# Tuning a helical minibinder against an Actinospica ESAT-6-like protein

The target is an ESAT-6-like protein from Actinospica, and the sequence used here may be just one domain of it. The site is a long, mostly helical surface, where a stripe of aliphatic and aromatic side chains is interspersed with charged ones and a loop contributes a tryptophan.

Target sequence: MSSFSTTSADMAKAAQAVQQTVQDIQAEMRSLQSAVEPLGSSWKGSAYQAFQQLMQRFQDDGTKLTQALDAIGQAIDSNNKNYQATEEQNQSSISKLLSGLQ

The starting design is an 85-residue minibinder that lays two helices along this surface: DEEEEDEDEEDDEEAEEELEAQLELALDILEAMEDIADRAEDIVKEEKKFNPNDKDLEVLEKIIKALKKHIKEARRSAAKLIALL

Folding the sequences together gives this model.
Amino acid sequence: MSSFSTTSADMAKAAQAVQQTVQDIQAEMRSLQSAVEPLGSSWKGSAYQAFQQLMQRFQDDGTKLTQALDAIGQAIDSNNKNYQATEEQNQSSISKLLSGLQ
Amino acid sequence: DEEEEDEDEEDDEEAEEELEAQLELALDILEAMEDIADRAEDIVKEEKKFNPNDKDLEVLEKIIKALKKHIKEARRSAAKLIALL
């Protein structure tokens, strides 16, 4: 009993740490967009164009990262629910027995 | 006793493999994002040579450094989660 609970708690803590650090990345990306805005009237030329291309790629990767984290979170929840589904299958079997008695 | 093995091991292995695959994908994405942030920082550093007193460039550089720190922290956290599998 305790080994199962400890493993799930350790995974939940690790998943929360990943989620928190990605939230920090997302907050900083918003700050980056705001910091670039005042430069758009004075920072021009090939360096500005290269920087803007990097920012687009950065935004694209950020979206992919968010999607991967959603999949990670769902995979962790499904892993935990597999243990709980065994308990629900037992209760479903009891319900079928009771129905048969009618 | 008789509780040594259960019949759900195959499902657990598939779920862990799928989780590991998603974590490795996240690590690949984070590595690419760190490389992009490094290149963006280099561009800002070069522009500061032409505009050494530009406070907007200074703020931008600080934000990129913070991004790199958070990306490194996320890579560390994802690696720790993989180690639990």

All structures and binding outcomes here are predictions from a computer model, and none is measured. Each mutant is compared with the baseline, meaning the best design so far, and its swaps carry forward only if it becomes the new baseline.

## 1. L60Q

Predicted binding is much weaker with L60Q. On binder helix 2, L60 sits against target L32, W43 and F51. Glutamine keeps F51 but shifts toward target V36 and L39, hydrogen bonding to the backbone of A35. Binder E47 also loses its hydrogen bond to target W43. The new polar contact apparently cannot pay for putting an amide in such greasy surroundings.

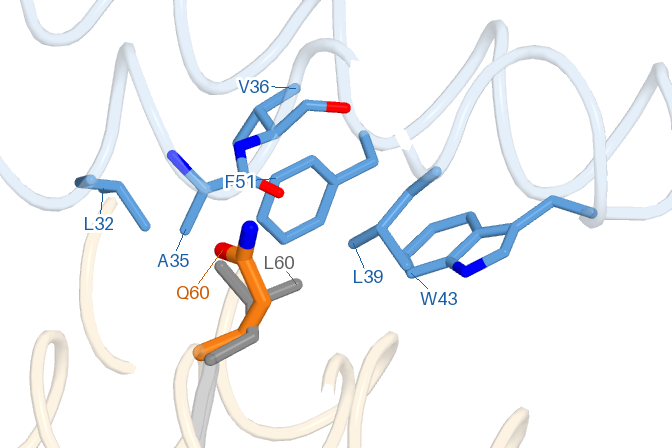
L60Q near target L32, A35, W43 and F51, with the old side chain in gray, the new one in orange and target residues in blue. Only one of the repeated predictions is pictured each time, with dashes for its possible hydrogen bonds; a bond that most other predictions lack is treated as absent in the text.

## 2. R39A/E47M/D56K/A78D

The calculation strongly disfavors R39A/E47M/D56K/A78D. On helix 1, A39 removes a positive charge near target R57, while M47 touches target W43 and A47 but cannot keep glutamate's hydrogen bond. On helix 2, K56 loses target P38, and D78, like the alanine, only grazes target V18. The missing hydrogen bond may contribute, but the four effects cannot be separated.

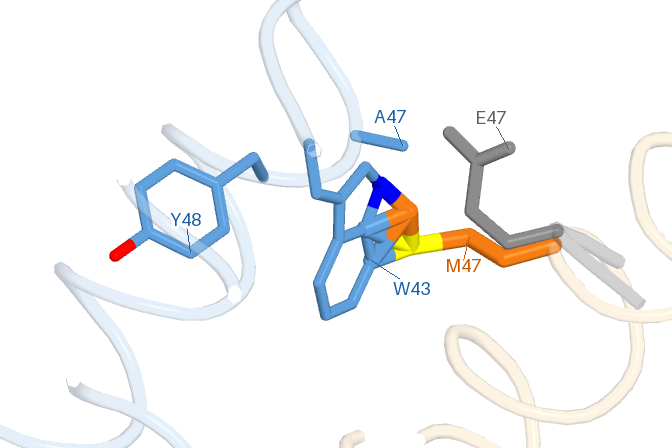
E47M beside target W43, A47 and Y48.

## 3. I43W

With I43W, the modelled interface deteriorates sharply. The helix 1 isoleucine fits among target W43, A47, A50 and F51. Tryptophan gains a hydrogen bond to the target A47 backbone but gives up A50, and binder V44, E47 and L57 all lose interactions. The large ring probably disrupts the fit of its neighbors.

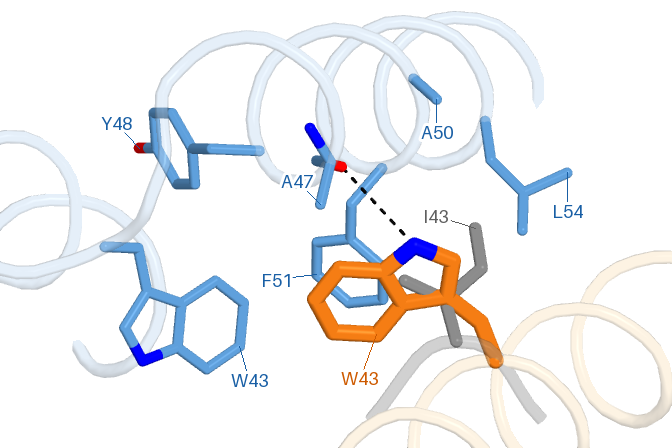
Binder swap I43W among target W43, A47, A50 and F51.

## 4. I43G/D54F/L60Y/I71F

This mutant, I43G/D54F/L60Y/I71F, is predicted to bind far more weakly. In the baseline, binder I43 and L60 both meet target W43 and F51, binder I71 meets target I25 and F58, and D54 in the binder's loop skims target L39. The mutant cannot be placed reliably, so its contacts are unknown. Removing one interface side chain while enlarging others plausibly leaves both a hole and crowding.

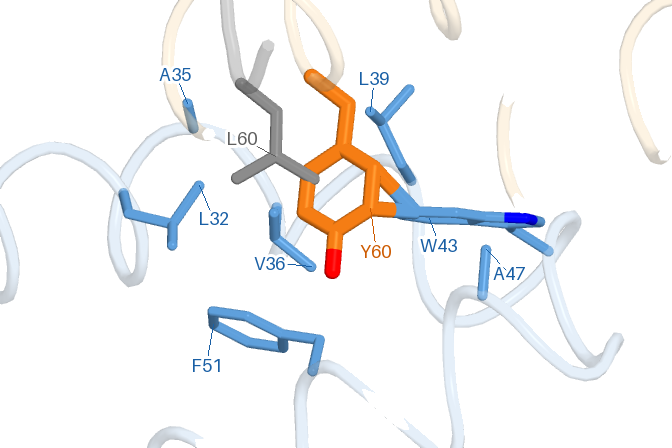
L60Y with target L32, L39, W43 and F51.

## 5. Q22W/R39D/V44M/A66K

Predicted binding is essentially unchanged by Q22W/R39D/V44M/A66K, so the baseline stays. On helix 1, W22 adds target A68 to the existing A71 and I72 contacts, D39 removes the like-charge pairing with target R57, and M44 keeps target F51. On helix 2, K66 lies against target E28 without forming a salt bridge. These chemically sensible swaps either matter little or cancel out.

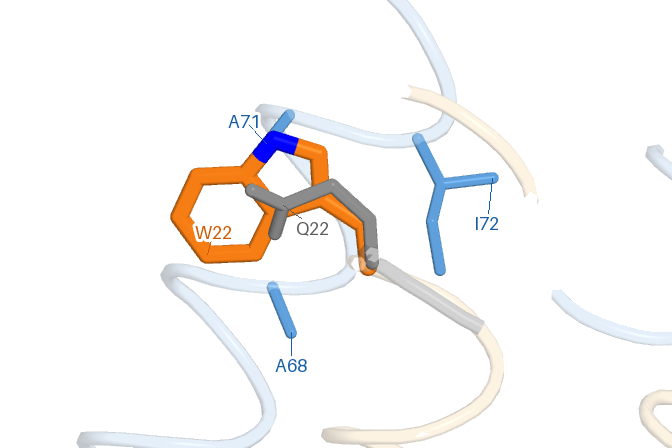
Q22W next to target A68, A71 and I72.

## 6. M33N/I63K/A66Q/E73L

The calculation puts M33N/I63K/A66Q/E73L about level with the baseline, and it is not kept. Binder M33, on helix 1, spans target F58, D61, G62 and L65, whereas asparagine reaches only F58. On helix 2, K63 gains a hydrogen bond to target S31, Q66 stays on target E28, and L73 removes an acid near target D24. Gains on one helix may offset losses on the other.

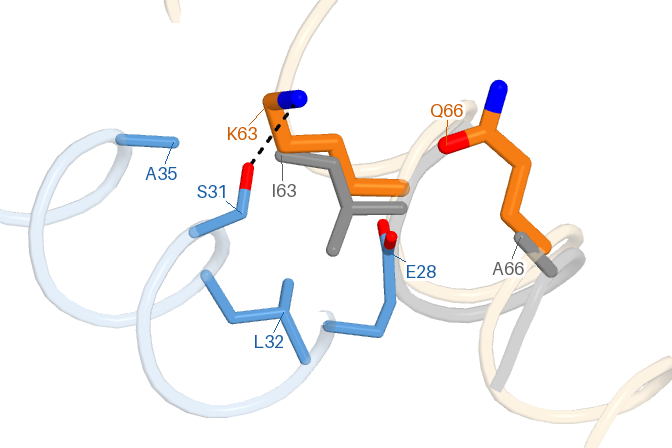
I63K and A66Q alongside target E28, S31, L32 and A35.

## 7. I29V/M33L/R39W/A66Y

For I29V/M33L/R39W/A66Y, predicted binding is weaker. Binder V29 retains target D61, K64 and L65, but binder L33 lets go of target G62 and L65. The new rings find no new partners: W39 still touches only target L54, and Y66 hardly reaches target E28. Thinner packing is a possible cause, though this mutant isolates no swap.

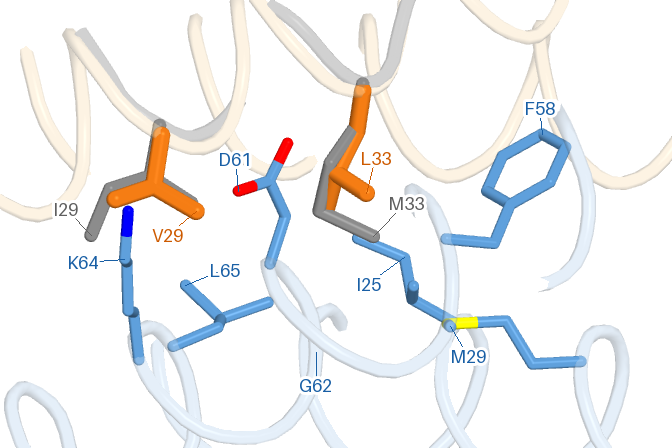
M33L and I29V facing target F58, D61, G62, K64 and L65.

## 8. S77M

S77M is disfavored by the calculation. Serine and methionine at this helix 2 position both rest on target A17 and V18, and binder A74 even gains a contact with target T21. The contacts do not explain the loss, although the spot may simply suit a small side chain.

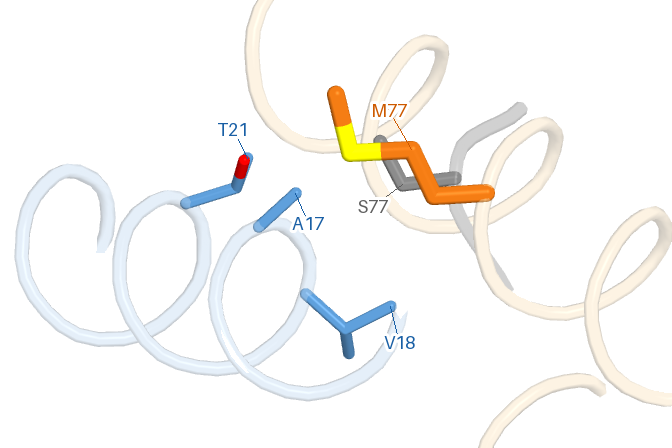
S77M opposite target A17, V18 and T21.

## 9. M33L

With M33L alone, the binder is predicted to bind more weakly. Leucine holds target F58 and D61 but loses G62 and L65, while distant binder L85 picks up target M11. Shorter reach may not be the whole story, since asparagine loses the same contacts in mutant 6 at no net cost. Either the accompanying swaps compensate there, or leucine's particular shape fits poorly here.

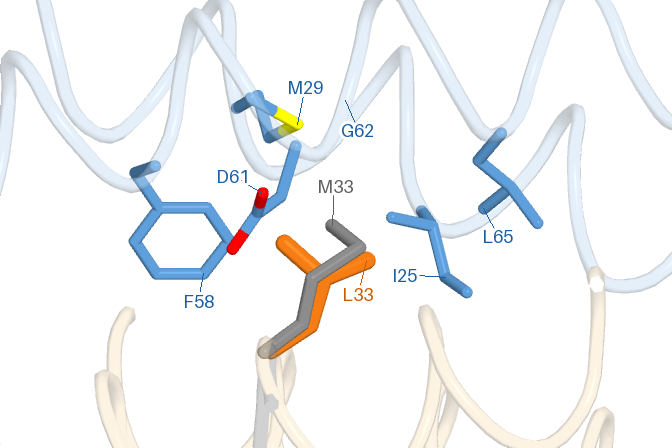
M33L with target F58, D61, G62 and L65.

## 10. Q22L/I36M/E47R/L81N

The modelled interface deteriorates badly with Q22L/I36M/E47R/L81N. Binder L22 keeps the same partners, and M36 adds target D61. Binder R47 hydrogen bonds to the target S42 backbone instead of to W43, and binder L60 also loses that tryptophan. Near the end of helix 2, N81 retains only A14 of the target M11, A14 and A15 patch. Disturbing both ends of the interface could account for the drop.

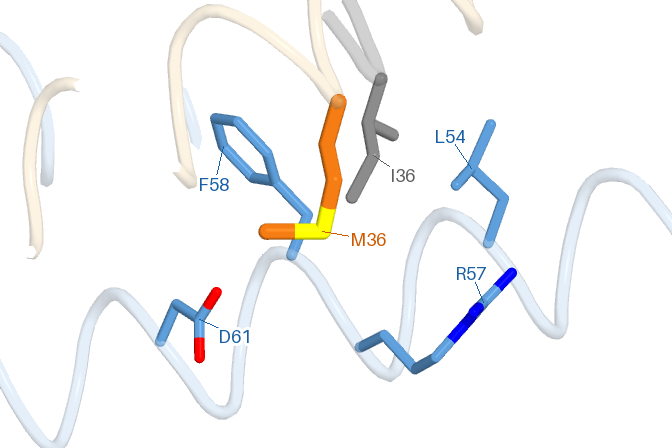
I36M against target L54, R57, F58 and D61.

## 11. E47V

E47V makes predicted binding weaker. Valine still touches target W43 but cannot accept a hydrogen bond as glutamate does, and binder L60 slips from target L32 toward L39. This single swap suggests that hydrophobic contact with the tryptophan is no substitute for glutamate's length and polar tip.

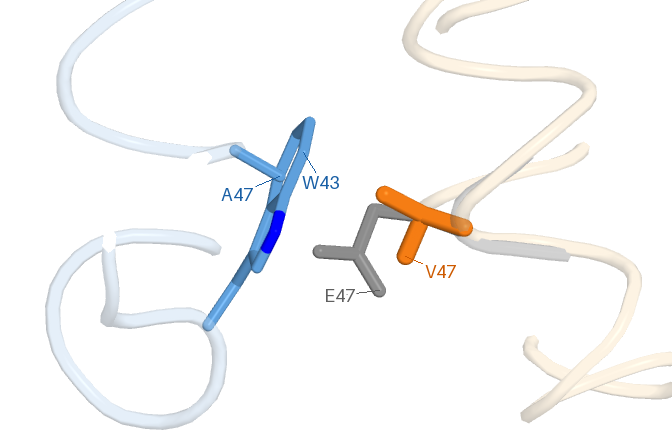
E47V beside target W43 and A47.

## 12. D12V/A40V/L60I/I71L

D12V/A40V/L60I/I71L is heavily disfavored by the calculation. Binder V12 has no stable partner, and V40 adds target L54. Binder I60 leaves target L32, W43 and F51 for A35, V36 and L39, while binder L71 loses target F58. Binder V44 and I64 also come off target F51. Even conservative swaps can evidently rearrange the packing around these aromatics, perhaps because their branching differs.

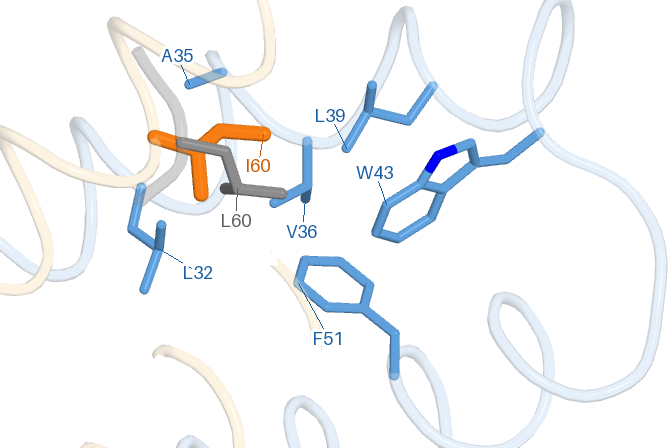
L60I amid target L32, A35, V36, L39, W43 and F51.

## 13. L67F

The L67F mutant is predicted to bind much more weakly. In the middle of helix 2, leucine contacts target I25, E28 and F58. Phenylalanine keeps these and adds target M29 and L32, while binder A66 loses target E28. The ring may be too bulky to let the helices sit close, a reminder that more contacts need not mean a better fit.

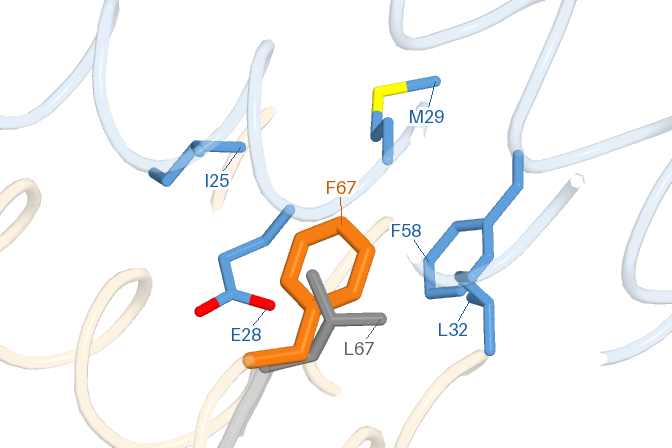
L67F surrounded by target I25, E28, M29, L32 and F58.

## 14. A26E

Predicted binding is stronger with A26E, which becomes the baseline. The helix 1 alanine scarcely reaches target L65, A68 and I72, whereas glutamate lies against L65 and I72. Elsewhere, binder H70 gains a hydrogen bond to target E28, and binder L81 loses target A15. E26 makes no salt bridge, so the benefit may come from its methylene groups filling spare room.

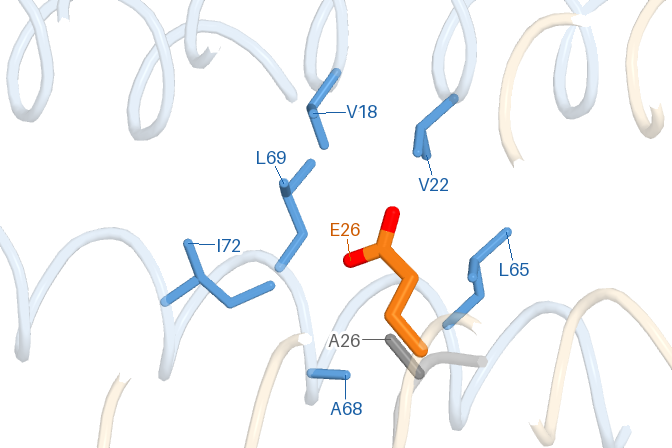
A26E near target L65, A68 and I72.

## 15. E10L/R39M/E73S/A74D

Adding E10L/R39M/E73S/A74D leaves predicted binding far weaker. In the baseline, binder E10 has no regular partner, R39 and E73 lie near like charges on the target, and binder A74 rests on target T21. The model finds no trustworthy arrangement for the mutant. Forcing aspartate's charge into an alanine-sized contact is one suspect, but there are no new contacts to check this against.

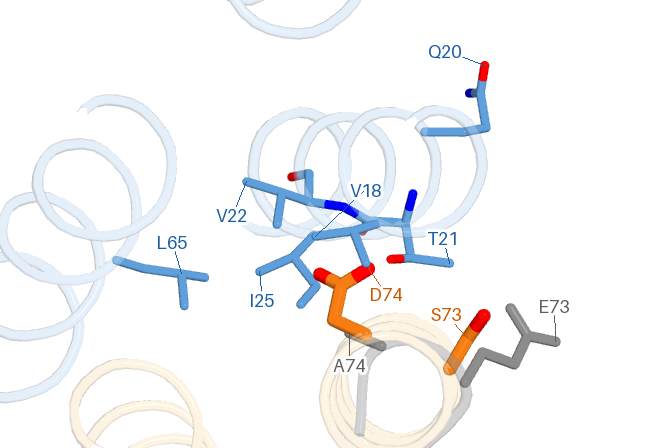
A74D and E73S laid onto the earlier design's pose, near target V18, T21 and I25.

## 16. E18F/A32D/D56Q/L57F

The modelled interface improves with E18F/A32D/D56Q/L57F, and all four swaps join A26E in the baseline. On helix 1, two marginal positions become engaged: F18 rests on target A75, and D32 forms a salt bridge with target R57 despite the nearby acid of target D61.

On helix 2, both old residues have limited reach, D56 to target L39 and L57 to target W43. Q56 adds target P38 and a hydrogen bond to the A35 backbone, while F57 covers both L39 and W43. Binder E26 loses target I72 and binder L60 loses target F51, but the additions seem to outweigh this. No single swap can take the credit.

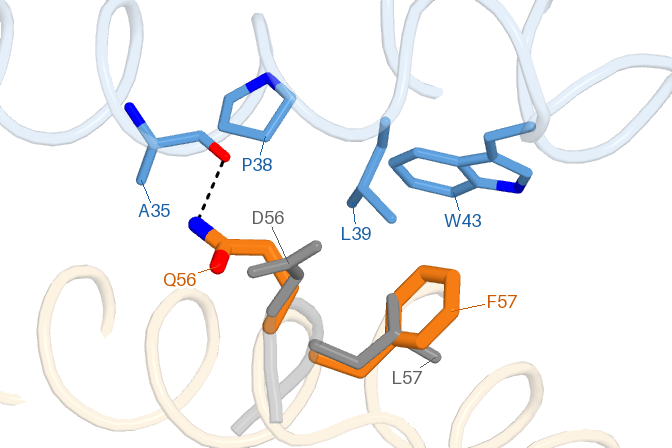
D56Q and L57F with target A35, P38, L39 and W43.

## 17. L23F/F57W/L60Q/A78G

The calculation strongly disfavors L23F/F57W/L60Q/A78G. Binder F23 and W57 keep the same partners, and G78 still only brushes target V18, though glycine tends to destabilize helices. Binder Q60 again hydrogen bonds to the target A35 backbone, this time losing L39 and W43. Given mutant 1, L60Q is a likely contributor.

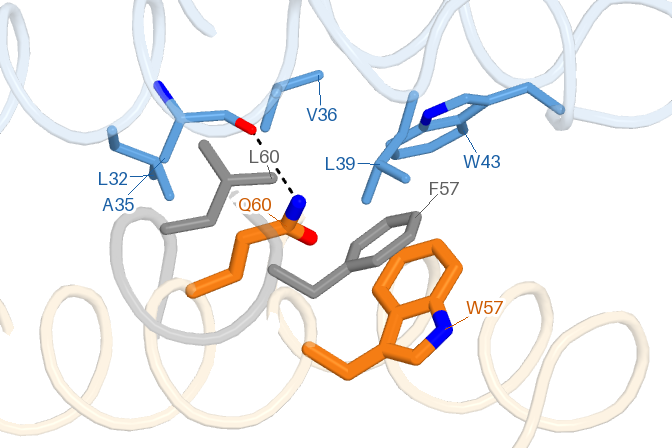
L60Q and F57W near target L32, A35, V36, L39 and W43.

## The resulting design and what the target wants

The best design overall is mutant 16, which carries E18F/A26E/A32D/D56Q/L57F relative to the start: DEEEEDEDEEDDEEAEEFLEAQLELELDILEDMEDIADRAEDIVKEEKKFNPNDKQFEVLEKIIKALKKHIKEARRSAAKLIALL

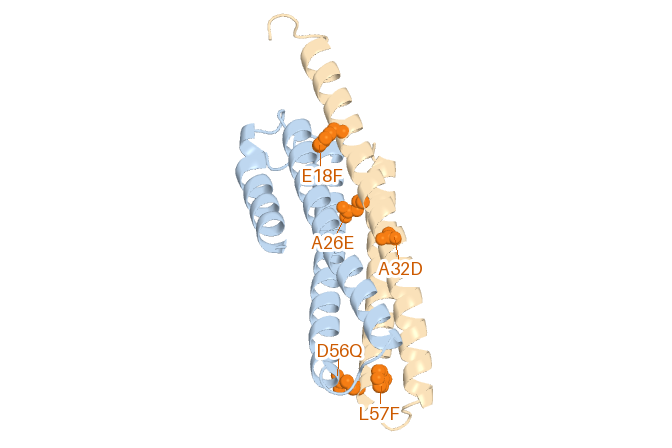
The whole final complex, with the target in pale blue, the binder in pale orange and the side chains that differ from the start as orange spheres.

The predictions favor a closely fitted aliphatic core. Binder I43 and L60 serve the patch around target W43 and F51, while binder L67 meets target I25 and F58. Single swaps also favor methionine over leucine at binder position 33, glutamate over valine at 47, and serine over methionine at 77. The E47 hydrogen bond is absent from the final model, so it may not be essential.

Predicted gains come from lightly engaged binder positions. Glutamate at 26, beside target L65, helps on its own. Phenylalanines at 18 and 57, an aspartate at 32 facing target R57, and a glutamine at 56 reaching the target A35 backbone are favored as a group.

On these predictions, the things to avoid are large rings at binder positions 43 and 67 and a polar side chain at 60, where every mutant that replaces leucine fares much worse. Mutants that remove the like charges at binder 39 or 73 show no net gain. The calculation favors preserving the core's shape and extending contact around it.